# Substitutions in a minibinder against a winged helix-turn-helix regulator

The target was a bacterial winged helix-turn-helix transcriptional regulator.

Target sequence: MGSRRISPELDNALGFNIYRVALLFRKELMKALSDYRMTPEQWQVMQTLWSTEGQLTQNDVAHLTLRDKHTVSRILARLERDGWIKKHPHPTDARAYIVAPTDQAKTLRHEVPSKLHRHFADILSELGTGEAEELLYLLKKLRHRLGDIS

Starting binder sequence: SEELEALIPILQAQIVDTEKQIKDLNAELDAKGTDDIEEEAAGDQAATELNAELNQLRFQLREAQEELAQ

Predicted complex (target, then binder):
Amino acid sequence: MGSRRISPELDNALGFNIYRVALLFRKELMKALSDYRMTPEQWQVMQTLWSTEGQLTQNDVAHLTLRDKHTVSRILARLERDGWIKKHPHPTDARAYIVAPTDQAKTLRHEVPSKLHRHFADILSELGTGEAEELLYLLKKLRHRLGDIS
Amino acid sequence: SEELEALIPILQAQIVDTEKQIKDLNAELDAKGTDDIEEEAAGDQAATELNAELNQLRFQLREAQEELAQ
């Protein structure tokens, strides 16, 4: 078998390239999160909690992350086990609980995003400032067309 | 239209099936209880893909229902 190559048709398709970059970026995110033993999906939940001042219910997390309640419940259980969040009984709804970062996790609110920023800075330096801004604009247009939340 | 009216119950059935797959996958992942981060990441990715499929089906259903209502 000779070398294997991506066909010209796929190599020039926007959908193929968007998906391929997403897979490659997820691998880079795993590397950047290795010191925290956190998956990219767990990181997305932590970003939501740190960006929202206040305590969220499980349903709030599901809504904000576009994930089903069963998926969110599993992710929150792992985050609690690893000391990133605490769960508290909801004051008026026995089926719900309130989620918040632990005091230890609060001290990392700026450090973890800053480390991820530095990790990706070298990769993104391939794009000039105008190119990065244009790419972000175009990606937001596609998200809007696909019915993403604002 | 007749095409939209036929599509809606198909999408509804696909949504129910996908919801069941998500519930079953998360139950399976819970039962494993792995502490291997690579296995946890693979499970999280699989759940993400099913949730994305569910979100797309719900979007298509909403579009079909809105178009039929016009």

All structures and outcomes below were predicted computationally, and none was tested in the laboratory.

## Asparagine 26 to tyrosine and aspartate 44 to leucine

Changing asparagine 26 to tyrosine and aspartate 44 to leucine gave a mutant that scored far below the starting design, the initial template. Both original side chains had engaged target Arg74, with Asn26 also hydrogen bonding to target Thr71 and Asp44 to target Thr39. The mutant could not be placed reliably. Losing this polar network was the likely cause, though neither substitution could be singled out.

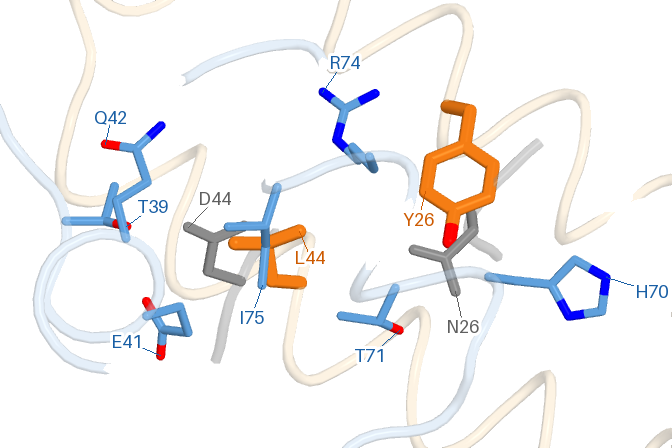
Asparagine 26 to tyrosine and aspartate 44 to leucine, with old side chains gray, new ones orange, and target residues including Thr39, Thr71 and Arg74 blue. Here and below, any dashes link polar atoms that lie close in one sampled model; some don't hold up in repeat predictions, and the text doesn't count them.

## Glutamate 2 to lysine

Glutamate 2 to lysine was predicted to be neutral and was not kept. Neither side chain, at the start of the first helix, made a lasting contact with the target.

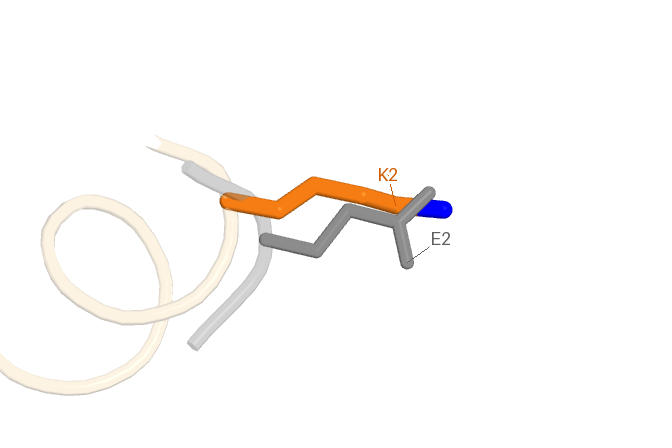
Glutamate 2 to lysine, with no target residue near enough to show.

## Threonine 34 to lysine

The modelled interaction weakened with threonine 34 to lysine. In the binder's loop, the Thr34 backbone had hydrogen bonded to target Arg78. Lysine paired with target Asp82 but approached the target's positive Arg37. The binder shifted, and its first helix lost contacts while gaining others, apparently a poor exchange.

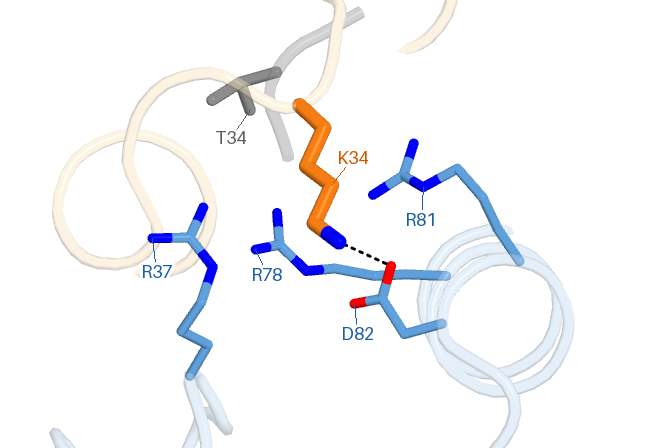
Threonine 34 to lysine near target Arg37, Arg78, Arg81 and Asp82, with the old binder superposed on the new pose.

## Aspartate 30 to serine and glutamine 65 to arginine

Together, aspartate 30 to serine and glutamine 65 to arginine were predicted to be beneficial, and this mutant became the template. Before and after, position 30 only grazed target Arg74 and position 65 had no persistent partner. Elsewhere, binder Asp35 gained a salt bridge to target Arg81, and binder Asn51 a hydrogen bond to target Asp68. The benefit may have been indirect and could not be assigned to either substitution.

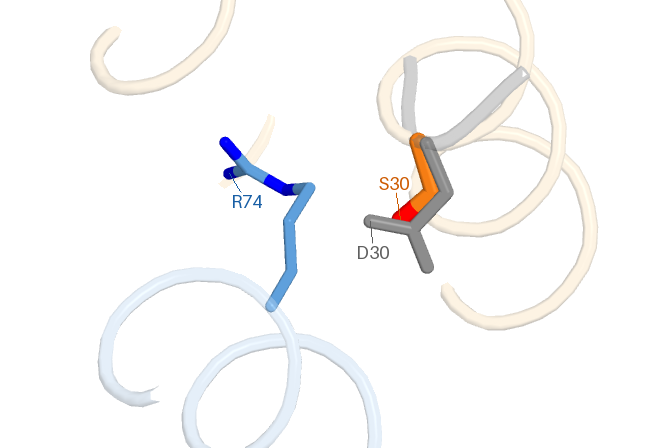
Aspartate 30 to serine beside target Arg74.

## Glutamate 40 to glutamine

Glutamate 40 to glutamine scored above the template and was carried forward. This second-helix position kept its hydrogen bond to target Gln42 and still lay against target Arg78, but gave up the salt bridge to that arginine and its contact with target Thr39. The contacts did not explain the gain.

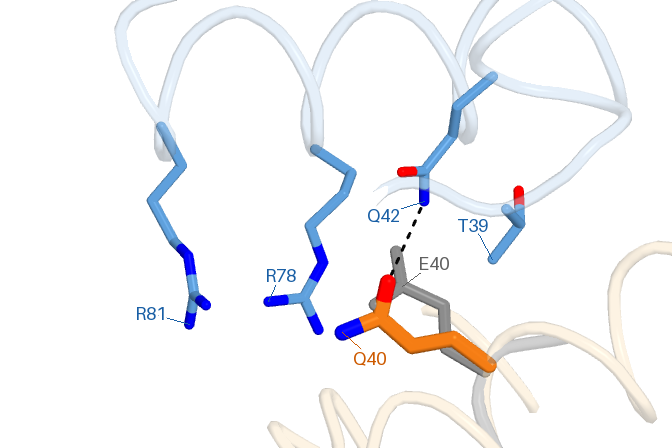
Glutamate 40 to glutamine among target Thr39, Gln42, Arg78 and Arg81.

## Isoleucine 37 to methionine

Isoleucine 37 to methionine was expected to leave affinity about the same, so the template stood. Methionine still rested on target Arg37 and Met38, and the reduced packing against target Thr39 seemed to cost little.

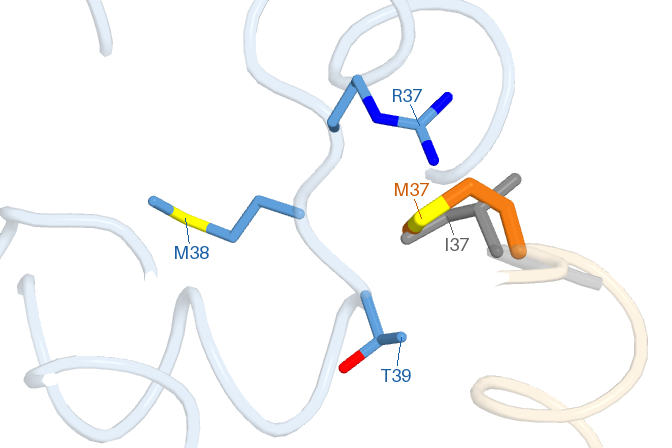
Isoleucine 37 to methionine against target Arg37, Met38 and Thr39.

## Alanine 47 to glutamate

The substitution of alanine 47 to glutamate was predicted to be deleterious. Alanine had only brushed target Thr71 and Arg74, whereas glutamate hydrogen bonded to the first and formed a salt bridge with the second. Binder Asn26 lost its hydrogen bonds to both, suggesting that the new carboxylate competed for partners already well served.

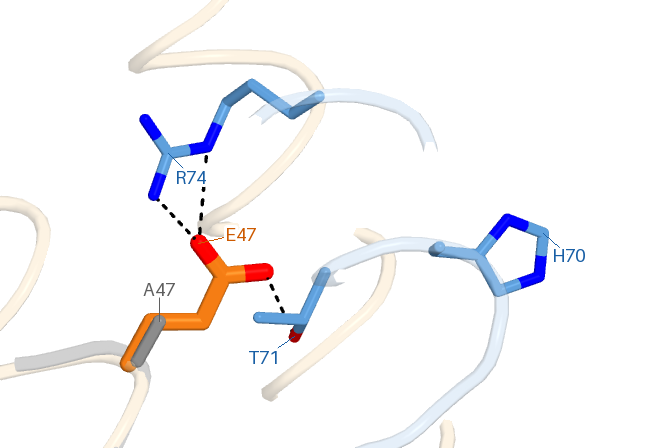
Alanine 47 to glutamate near target His70, Thr71 and Arg74.

## Glutamate 38 to phenylalanine

With glutamate 38 to phenylalanine, the modelled interaction became much weaker. The ring settled against target Met30, which glutamate had scarcely reached, but farther along the helix binder Asn51 lost packing and a hydrogen bond to target Asp68. These changes did not clearly account for so large a drop.

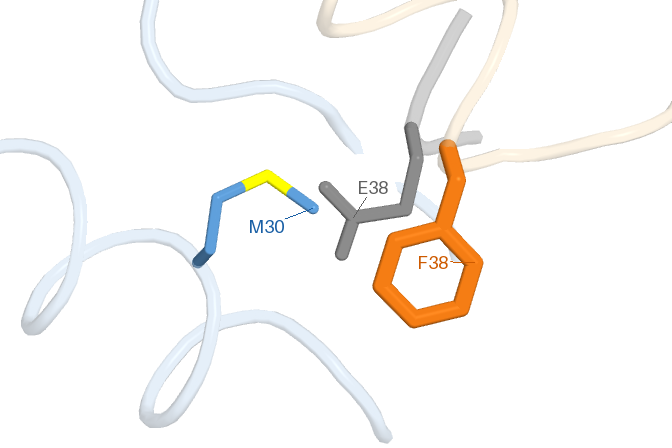
Glutamate 38 to phenylalanine beside target Met30.

## Leucine 29 to aspartate

Leucine 29 to aspartate was expected to reduce affinity sharply. Leucine, on the first helix, had leaned against target Arg74, and the mutant gave no trustworthy binding arrangement. Although opposite in charge to arginine, the short carboxylate probably could not replace that nonpolar packing.

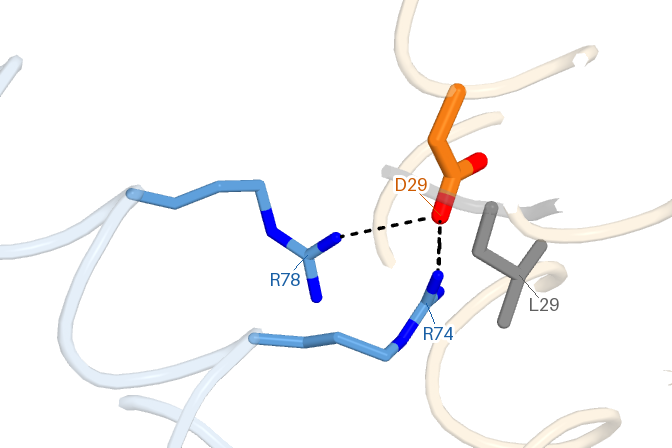
Leucine 29 to aspartate near target Arg74 and Arg78.

## Isoleucine 22 to lysine

The isoleucine 22 to lysine mutant scored far below the template. Lysine preserved isoleucine's contact with target Asp68 and added a salt bridge. However, binder Asn51 lost its hold on target Arg67 and the Asp68 backbone, and binder Asn26 its packing against target Thr71. The new ion pair may have disturbed more valuable neighbours.

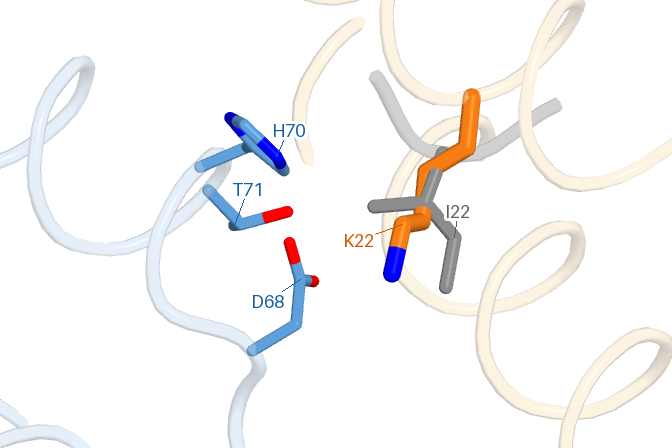
Isoleucine 22 to lysine near target Asp68, His70 and Thr71.

## Glutamine 40 to tryptophan

Changing glutamine 40 to tryptophan weakened the modelled interaction. The indole lay across target Arg78 and Arg81, but the hydrogen bond to target Gln42 disappeared, as did binder Ala41's contact with target Thr39. Extra surface apparently did not compensate.

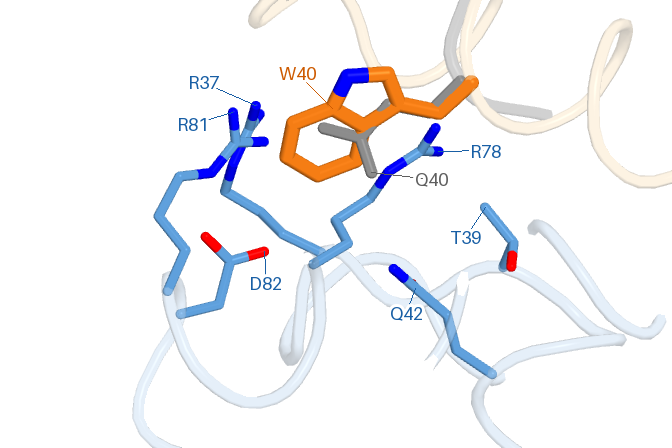
Glutamine 40 to tryptophan among target residues including Gln42, Arg78 and Arg81.

## Leucine 29 to methionine and glutamine 56 to isoleucine

Combining leucine 29 to methionine with glutamine 56 to isoleucine was predicted to be deleterious. Methionine maintained the packing against target Arg74, while isoleucine could not make glutamine's hydrogen bond to the target Leu146 backbone. Binder Asn51 also left target Asp68 for the backbone of target Leu66. Either substitution could have been responsible.

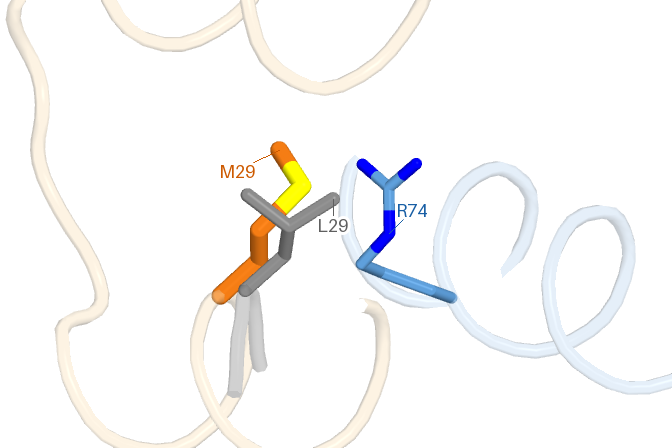
Leucine 29 to methionine against target Arg74.

## Lysine 23 to leucine and asparagine 26 to leucine

Predicted affinity fell steeply with lysine 23 to leucine plus asparagine 26 to leucine. Both original residues had touched target His70, and leucine could not reproduce Asn26's hydrogen bonds to target Thr71 and Arg74. As with the earlier mutant lacking Asn26, no dependable complex emerged. That implicated the asparagine, although it was never replaced alone.

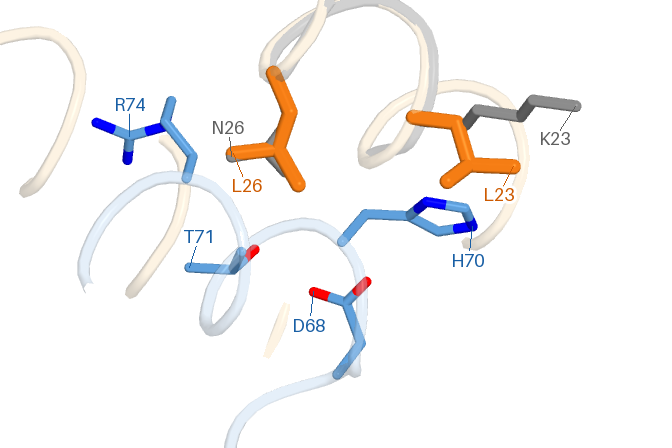
Lysine 23 to leucine and asparagine 26 to leucine, superposed on the template's pose, near target Asp68, His70, Thr71 and Arg74.

## Asparagine 51 to aspartate

Asparagine 51 to aspartate was expected to enhance affinity, and it entered the template. Midway along the second helix, aspartate gave up asparagine's contacts with target Asp68, kept the hydrogen bond to target Thr71 and formed a salt bridge with target Arg67. It probably helped by supplying a complementary charge without added bulk.

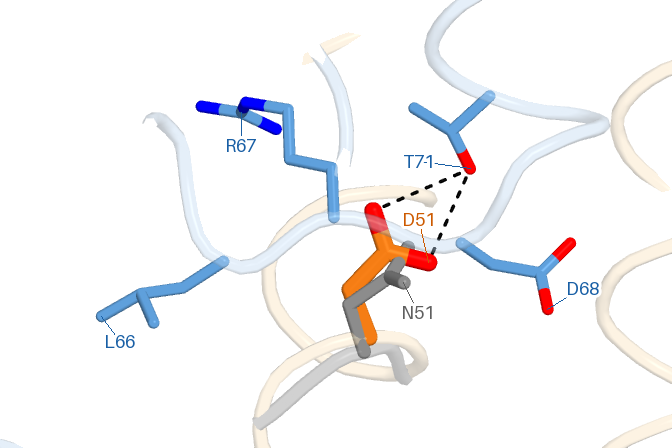
Asparagine 51 to aspartate among target Leu66, Arg67, Asp68 and Thr71.

## Glutamine 56 to tyrosine

Glutamine 56 to tyrosine scored about level with the template and was not adopted. Tyrosine lost the hydrogen bond to the target Leu146 backbone but stayed against that residue, which suggested that packing alone could serve here.

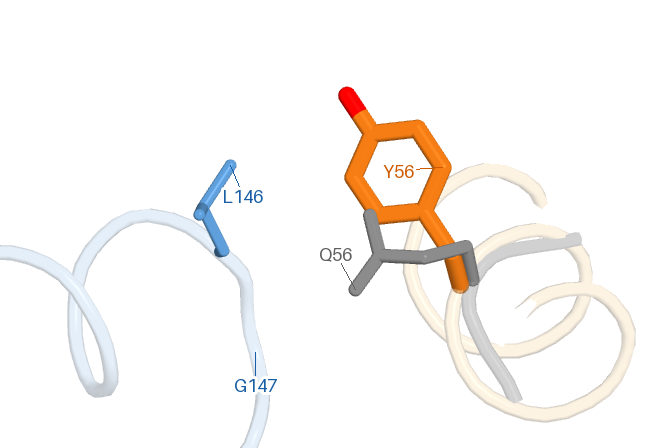
Glutamine 56 to tyrosine beside target Leu146 and Gly147.

## Glutamine 40 to lysine

Glutamine 40 to lysine was predicted to be strongly deleterious. Glutamine had sat against target Arg78 while hydrogen bonding to target Gln42, and the mutant's placement was uncertain. Repulsion between lysine and the nearby target arginines was a plausible cause.

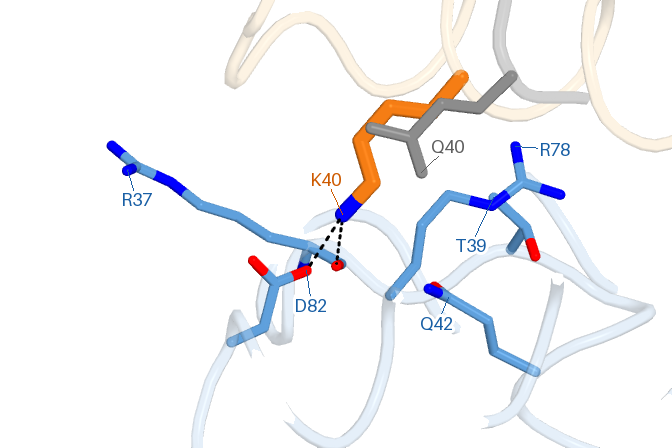
Glutamine 40 to lysine among target residues including Arg37, Gln42 and Arg78.

## The final design and what the target favored

The best design scored far above the start and combined aspartate 30 to serine, glutamate 40 to glutamine, asparagine 51 to aspartate and glutamine 65 to arginine.

Final binder sequence: SEELEALIPILQAQIVDTEKQIKDLNAELSAKGTDDIEEQAAGDQAATELDAELNQLRFQLREAREELAQ

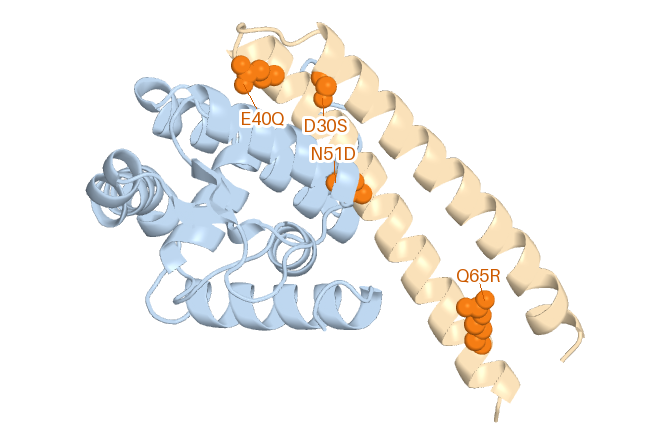
The final complex, with the target pale blue, the binder pale orange and the substituted side chains as orange spheres.

The predictions favored a binder that met this arginine-rich surface with compact polar groups and well-placed nonpolar packing. Target Arg74 was held by an amide at binder position 26, a leucine at 29 and a carboxylate at 44. Position 51 did better with a short acid facing target Arg67. At 40, a neutral amide reaching target Gln42 outperformed an acid, a base and a large aromatic. Isoleucine was preferred to lysine at 22, while 37 tolerated methionine and 56 tolerated tyrosine, both of which stayed in contact.

The predictions disfavored lysine at binder positions 22, 34 and 40, acids at 29 and 47, aromatic bulk at 38 and 40, and the paired substitutions that removed Asn26. A new salt bridge or packing contact was no guarantee of a gain, particularly when the network around target Thr71 and Arg74 was disturbed.